Q: The target is the minor tail protein: MAKLDTLTDDFTVYDPGKWTIDDSVGGDIDIGDGRAAINTNAGIEGVFSVGAYDLLESYAFAQFISFGFLYPGKGFGFSLNINSGGPNEDSAMFLCTESETEGEYNLICLDGAGFGAEGTPIEPVATGVTYDPAIHSWLRIRESGGTIYWETSPDTAPLEWSVMASGAHTFTSAQATVQLGGVFAPAAFTVSSFNIAPTPPIPANAGNFFAFF

The starting minibinder is: MRRRGVKPEFIRIVQRRFENKGKTYIVNGLLVYFDDDTAEIDVEIKETVIEGGLPKRVFLEMETIEFKTDDLDEAIDRFYEAVDEIVEKYKNL

Modelled complex:
Amino acid sequence: MAKLDTLTDDFTVYDPGKWTIDDSVGGDIDIGDGRAAINTNAGIEGVFSVGAYDLLESYAFAQFISFGFLYPGKGFGFSLNINSGGPNEDSAMFLCTESETEGEYNLICLDGAGFGAEGTPIEPVATGVTYDPAIHSWLRIRESGGTIYWETSPDTAPLEWSVMASGAHTFTSAQATVQLGGVFAPAAFTVSSFNIAPTPPIPANAGNFFAFF
Amino acid sequence: MRRRGVKPEFIRIVQRRFENKGKTYIVNGLLVYFDDDTAEIDVEIKETVIEGGLPKRVFLEMETIEFKTDDLDEAIDRFYEAVDEIVEKYKNL
């Protein structure tokens, strides 16, 4: 099974071998021109990885650019759905939703999923901050040494990751699928540079194009 | 759906996939549990069809359930009951 960090996409063109688009409940989702433009209407709509990937000692990150229509109550999610349908099922997610104050949004780090009323592999995490797209431009979910990390970065080159939350886990194996979409709510946002880190600007004669911003 | 004056303390998203009579179904569920002991459950079901050689999702129905409990494990149990209920409904068509 490939590591999650090997799933890379600059979204120049839609690759149906990497992503499934689900806009079946009235959404409008387009991949191309350097981004996934995600406009959801209801239910679970979004962009989903076709394959599952090994999360252990790996990560997924992307730039989330501009939130158009975030409706109150629920918003967008960036989720790793781990061991889905099995006994060690869990998820690690970022959720952006309207806060208790109208017009303000929370960016929330969550674990969620498992079997029964007890025992999820990731220790409970529910940590939120006021969402600020200038500060929380890039989102990362990472595993290292038995811990899941939720990290954010402003749009810098190189990225400057800050740990927003962490949770220990008991996974012996962690097969993750990626979900980028609305969570039972209208949401409008773009995603770019999936697992493609910007590097500091380099001279134009450095060979192949590098976009670090 | 709109919540004021409360904060989510636990959120769970699940997906179930199954086949029945040659059709492939996807069930998605969301549980949100708030700091005022409110649990909100959303469950949807879609069918996957092949159109032009690519999988496409077709929406079938959605259900929302809201209730109060001071026991998160009860909210989680009822969440999976709602997921299982819609799965059984479409497995018995």

A: All structures and binding outcomes here are a model's predictions, presumably sensible but not measured.

Q: Binder E44 sits against target G43, I44 and F184. Binder K46 salt-bridges target D22 and hydrogen-bonds to S24, and binder R57 also touches D22. Would E44K + K46R + R57F make a stronger or weaker binder?

A: Much weaker, by prediction. The variant cannot be placed reliably on the target. Disrupting the polar network around target D22 may be responsible, but no single mutation can be blamed.

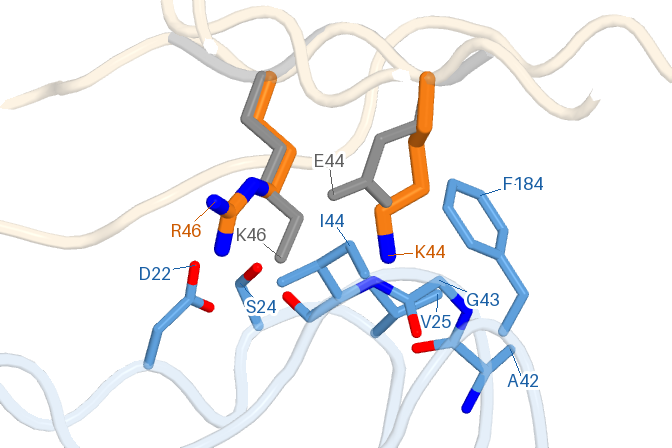
E44K + K46R overlaid on the earlier pose near target D22, S24 and I44, with old side chains gray, new ones orange and target residues blue. Here and below, any dashes link polar atoms that lie close in one sampled model; some don't hold up in repeat predictions, and the text doesn't count them.

Q: Binder R4 salt-bridges target E98, V6 grazes target E100, and I13 rests on target M93. Is R4Y + V6Y + I13T better, worse or equivalent?

A: Equivalent in the model, so the start remains the working design. Y4 lies against target P72 and E98 through E100, Y6 has no lasting contact, and T13 only skims M93. Gains and losses may cancel.

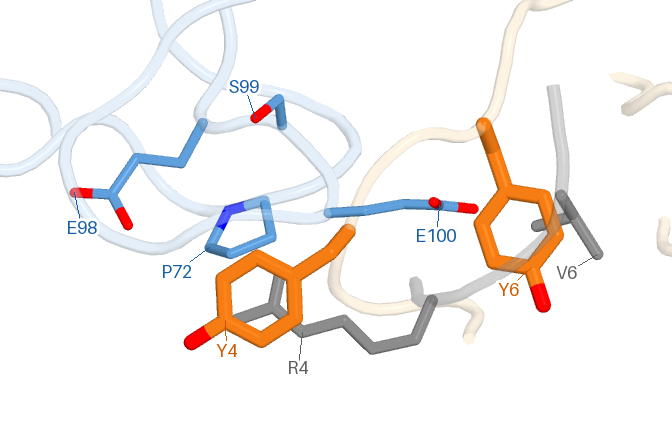
R4Y + V6Y near target P72, E98 and E100, with the old binder overlaid on the new pose.

Q: Besides pairing with E98, binder R4 touches target E102. Binder Q15 has no steady partner, and F59 leans on target V25. Is R4K + Q15N + F59N a poorer binder than the working design?

A: No, it is predicted to be far better, and becomes the working design. K4 salt-bridges E102, N15 meets target N81 and hydrogen-bonds to S84, and N59 stays against V25. The new hydrogen bonds plausibly help, though this step cannot separate the mutations.

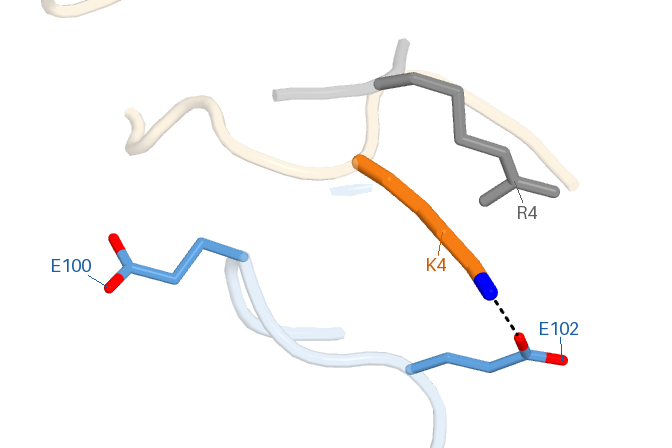
R4K near target E100 and E102, with the old binder overlaid on the new pose.

Q: Binder I50, in strand 3, makes no consistent target contact. What would you expect I50E to do to binding?

A: Probably strengthen it, and it is carried forward. E50 has no steady partner either. Binder R2 gains contact with target F69, but the contacts offer no direct explanation.

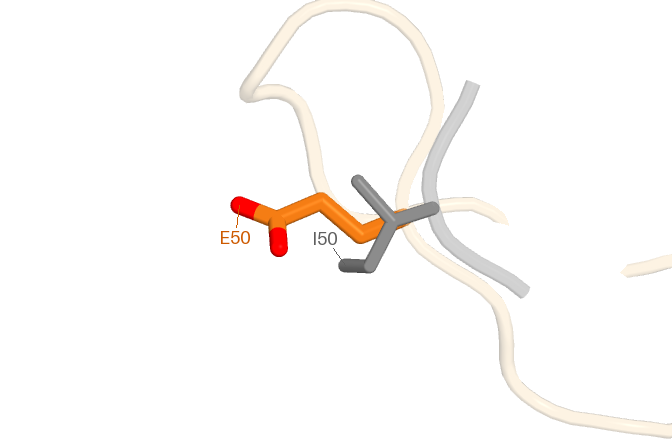
I50E, with no target residue close enough to draw.

Q: Binder V6, in a loop, brushes target P72 and E100. Would V6S bind more strongly or more weakly?

A: Far more weakly, the model suggests. S6 brushes the same residues, but binder R2, F10 and R12 lose interactions with target F69, F115 and A113, respectively. Valine's bulk may help position the loop and adjoining strand.

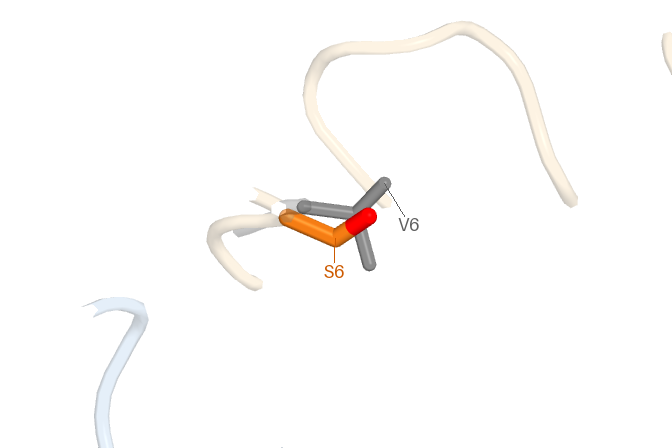
V6S, with no target residue near enough to show.

Q: Binder D42, in strand 3, salt-bridges target K74 and touches F184. How does D42V rate: better, worse or equivalent?

A: Much worse, as computed. The pose shifts, V42 only grazes target G43 and I44, and the binder's N-terminal loop loses contacts with target F69, Y71 and G73. Branched valine may fit this spot poorly.

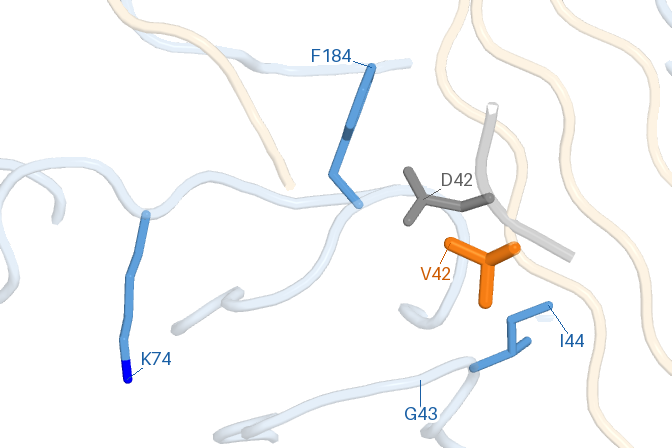
D42V near target G43, I44, K74 and F184.

Q: Binder G5 and V6 lightly touch target E100, while N15 engages target N81 and S84. Is G5N + V6A + N15Q a poorer binder?

A: Yes, far poorer by prediction. N5 and A6 hold no contacts, and Q15 merely skims target F48, S84 and G85. Glutamine may be too long for the S84 hydrogen bonds, though shrinking V6 could also matter.

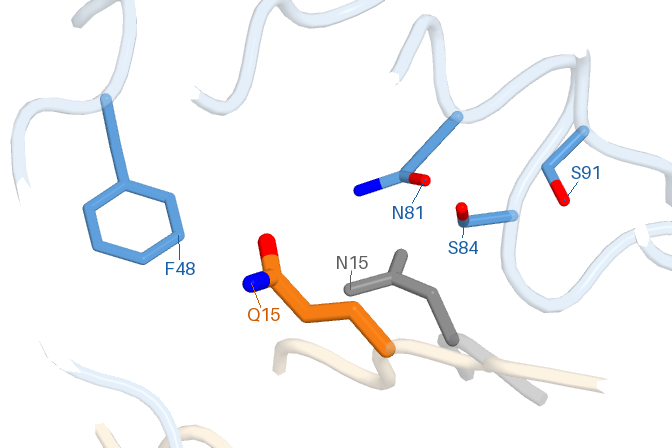
N15Q near target F48, N81 and S84.

Q: Binder V58, in strand 4, just reaches target S24. What should V58E do to binding, if anything?

A: Probably nothing, so valine stays. E58 is just as marginal a contact, suggesting this side chain contributes little.

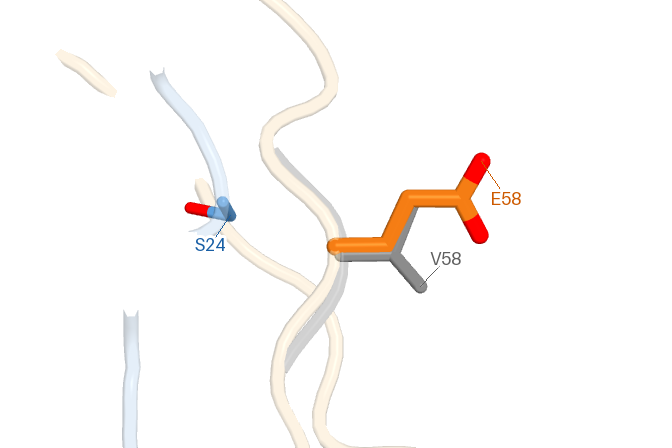
V58E beside target S24.

Q: In binder strand 1, F10 contacts target F115, R12 hydrogen-bonds to the backbone of target A113, and V14 grazes target E89. Would F10P + R12Y + V14K be stronger or weaker?

A: Much weaker in the model. The pose moves: Y12 reaches target I44 and M93, and K14 hydrogen-bonds to target S79, N81 and Q179, but binder R2 loses its salt bridge to target E98. Proline, lacking a backbone NH, may distort the strand, though its effect is not isolated.

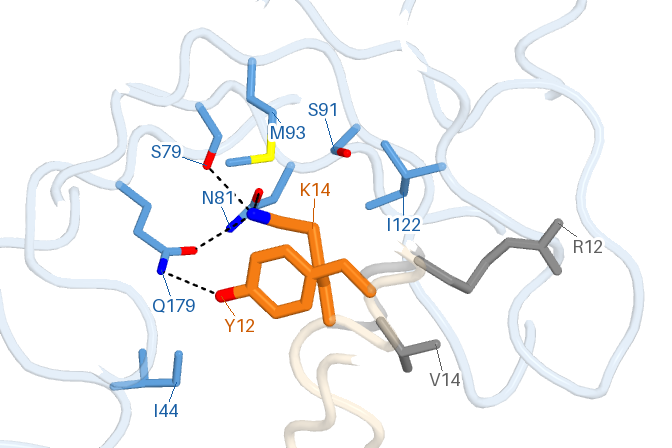
R12Y + V14K among target I44, S79, N81, M93 and Q179.

Q: Binder R17 lies against target S84 and hydrogen-bonds to it through its own backbone. Is R17E better, worse or equivalent?

A: Far worse, as modelled. E17 loses that contact, and binder N15 loses its S84 hydrogen bonds too. Reversing the charge may unsettle this whole stretch of strand.

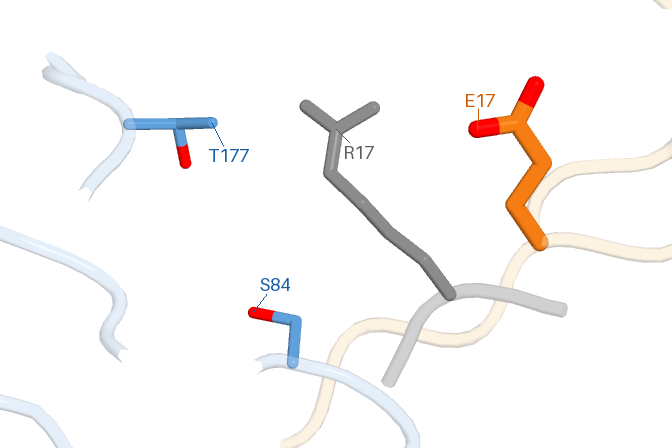
R17E near target S84 and T177.

Q: Binder I13 rests on target M93 and shares a backbone hydrogen bond with G112. Is I13Y a poorer binder than the working design?

A: No, it is a better predicted binder, and becomes the working design. Y13 keeps both interactions and adds a hydrogen bond to target Q179. Its ring likely preserves the nonpolar contact while its hydroxyl reaches a polar partner.

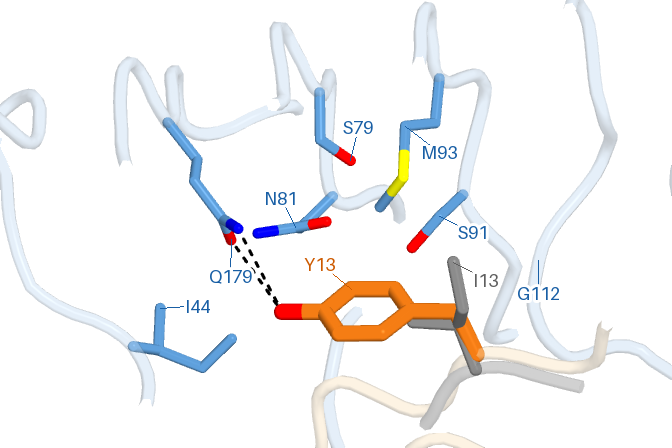
I13Y near target M93, G112 and Q179.

Q: Binder D42 still pairs with target K74 and touches F184. What would you expect from D42A?

A: Probably no change in binding, so aspartate stays. A42 gives up the salt bridge but still meets F184. The charge therefore seems dispensable, and valine's trouble was more likely its shape.

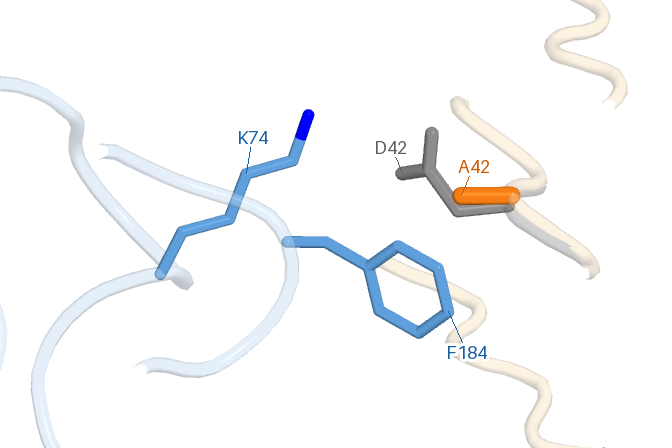
D42A beside target K74 and F184.

Q: Binder R3, in the N-terminal loop, leans on target P72. Would R3H make binding stronger or weaker?

A: Neither; the prediction is comparable, and R3 stays. H3 only brushes P72, while binder K7 picks up target E100. Close contact from this position appears optional.

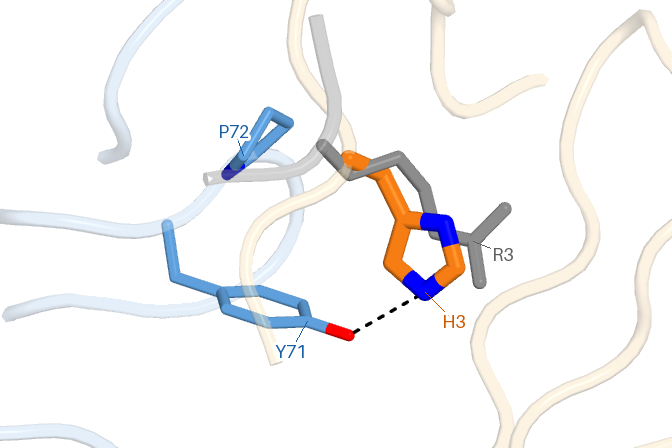
R3H near target Y71 and P72.

Q: In the working design, K7 only skims target E100. Is K7F better, worse or equivalent?

A: Equivalent, as computed, and not adopted. F7 settles against target S99 and E100, but an aromatic ring probably gains little from such polar neighbors.

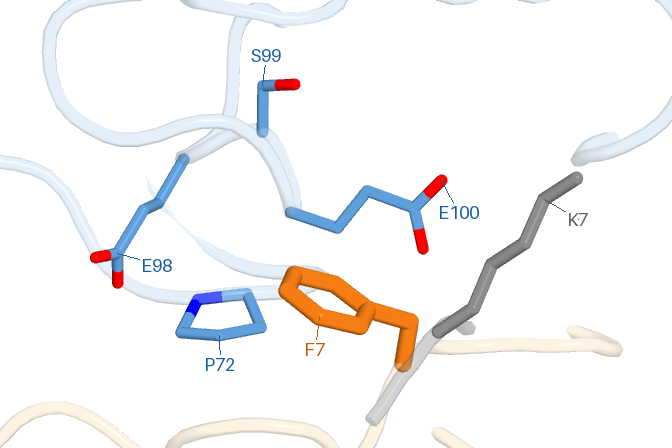
K7F near target P72, S99 and E100.

Q: Binder M1 grazes target Y71, and D42 pairs with target K74. Binder E44 touches target G43 and F184 and hydrogen-bonds to the backbone of target I44. Is M1Y + D42L + E44W a poorer binder?

A: Yes, far poorer in the model, with no dependable bound arrangement. Two bulkier side chains may crowd the surface around F184, though their shares of the loss are unknown.

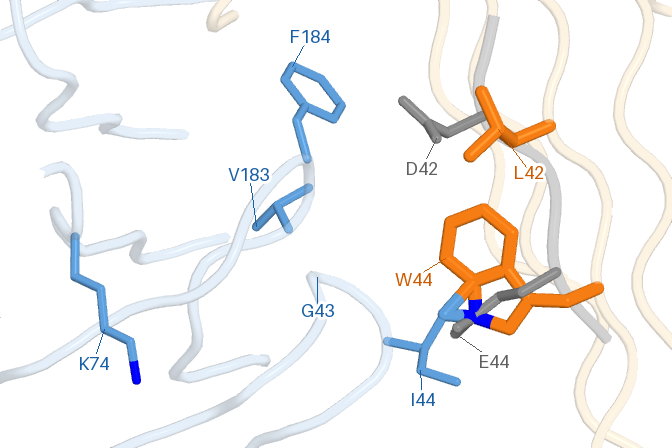
D42L + E44W near target G43, I44, K74 and F184.

Q: Binder G5 makes glancing contact with target E100. What is G5H likely to do to binding?

A: Probably nothing, so glycine stays. H5 touches E100 just as lightly, suggesting there is room here but little to grip.

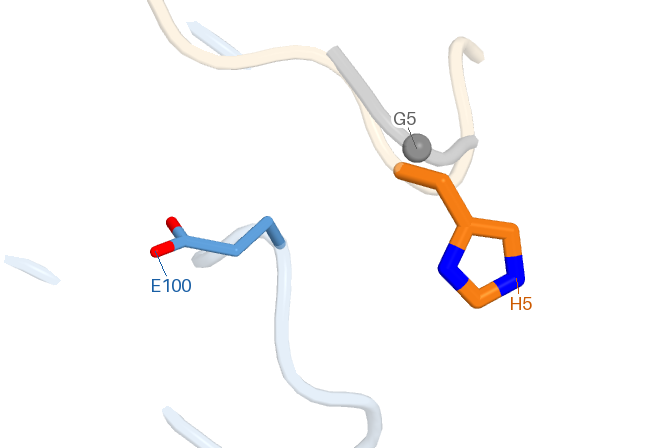
G5H beside target E100.

Q: Binder F34, in strand 2, sits against target P72. Would you call F34W stronger or weaker?

A: Neither, by prediction, so F34 stays. W34 meets target G73 instead. Binder P8 and F10 lose contacts while K7, I11 and Y80 gain some, which may be an even trade.

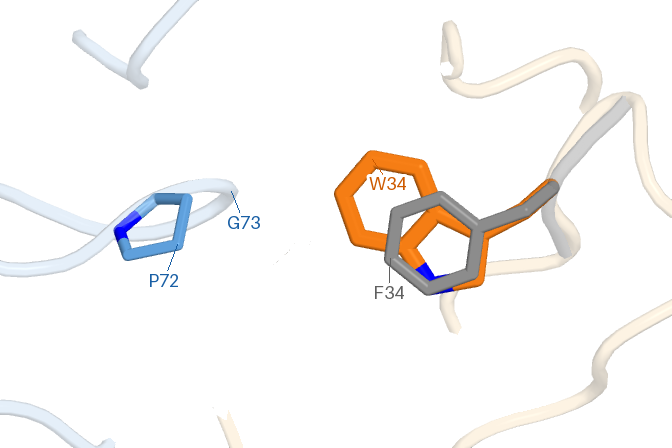
F34W near target P72 and G73.

Q: Binder I11 touches target L110, L30 covers target K74, V183 and F184, and E44 holds the backbone of target I44. Is I11M + L30M + E44R better, worse or equivalent?

A: Worse, as modelled. M11 keeps L110, while M30 loses K74. R44 retains the backbone bond, salt-bridges target D22 and hydrogen-bonds to S24, but binder K46 loses its close fit against D22. Arginine may compete with K46, though the methionines could contribute.

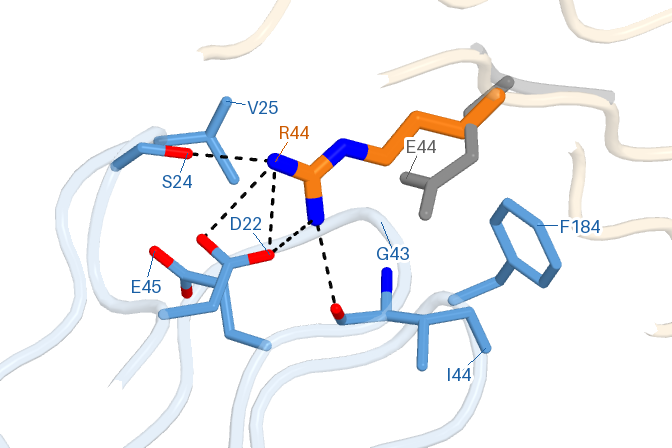
E44R near target D22, S24, I44 and F184.

Q: Which design comes out best overall?

A: The one carrying R4K + I13Y + Q15N + I50E + F59N, predicted to bind far better than the start: MRRKGVKPEFIRYVNRRFENKGKTYIVNGLLVYFDDDTAEIDVEIKETVEEGGLPKRVNLEMETIEFKTDDLDEAIDRFYEAVDEIVEKYKNL

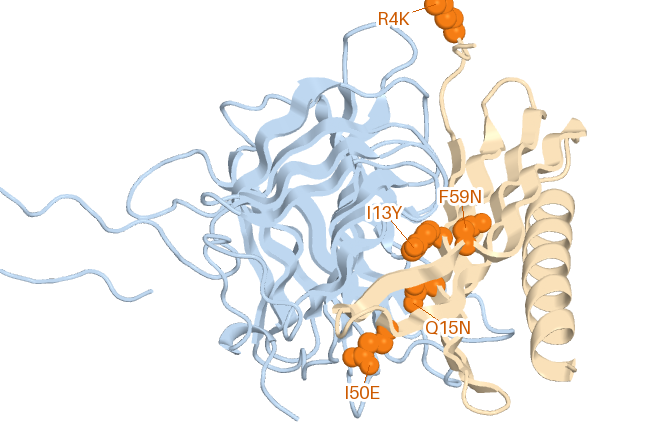
The whole final complex, with the target pale blue, the binder pale orange and side chains that differ from the start as orange spheres.

Q: What does this target want from a binder?

A: The predictions favor a strand 1 that combines nonpolar contact with well-placed hydrogen bonds: tyrosine at 13 for target M93 and Q179, and arginine at 17, probably with a short amide at 15, for target S84. Hydrophobic binder F10, I11 and L30 cover target F115, L110 and F184, respectively. Basic binder residues meet the target's acids: R2 and K4 at E102, R16 at E89, and K46 at D22. Binder E44 seems worth keeping, since every variant replacing it fares worse, though always alongside other mutations.

The predictions disfavor serine at binder position 6, glutamate at 17 and valine at 42, where alanine is tolerated. Less certainly, they also disfavor proline in strand 1 and added bulk at 42 and 44. Rings introduced at 3, 5 or 7, or a larger one at 34, bring no expected gain.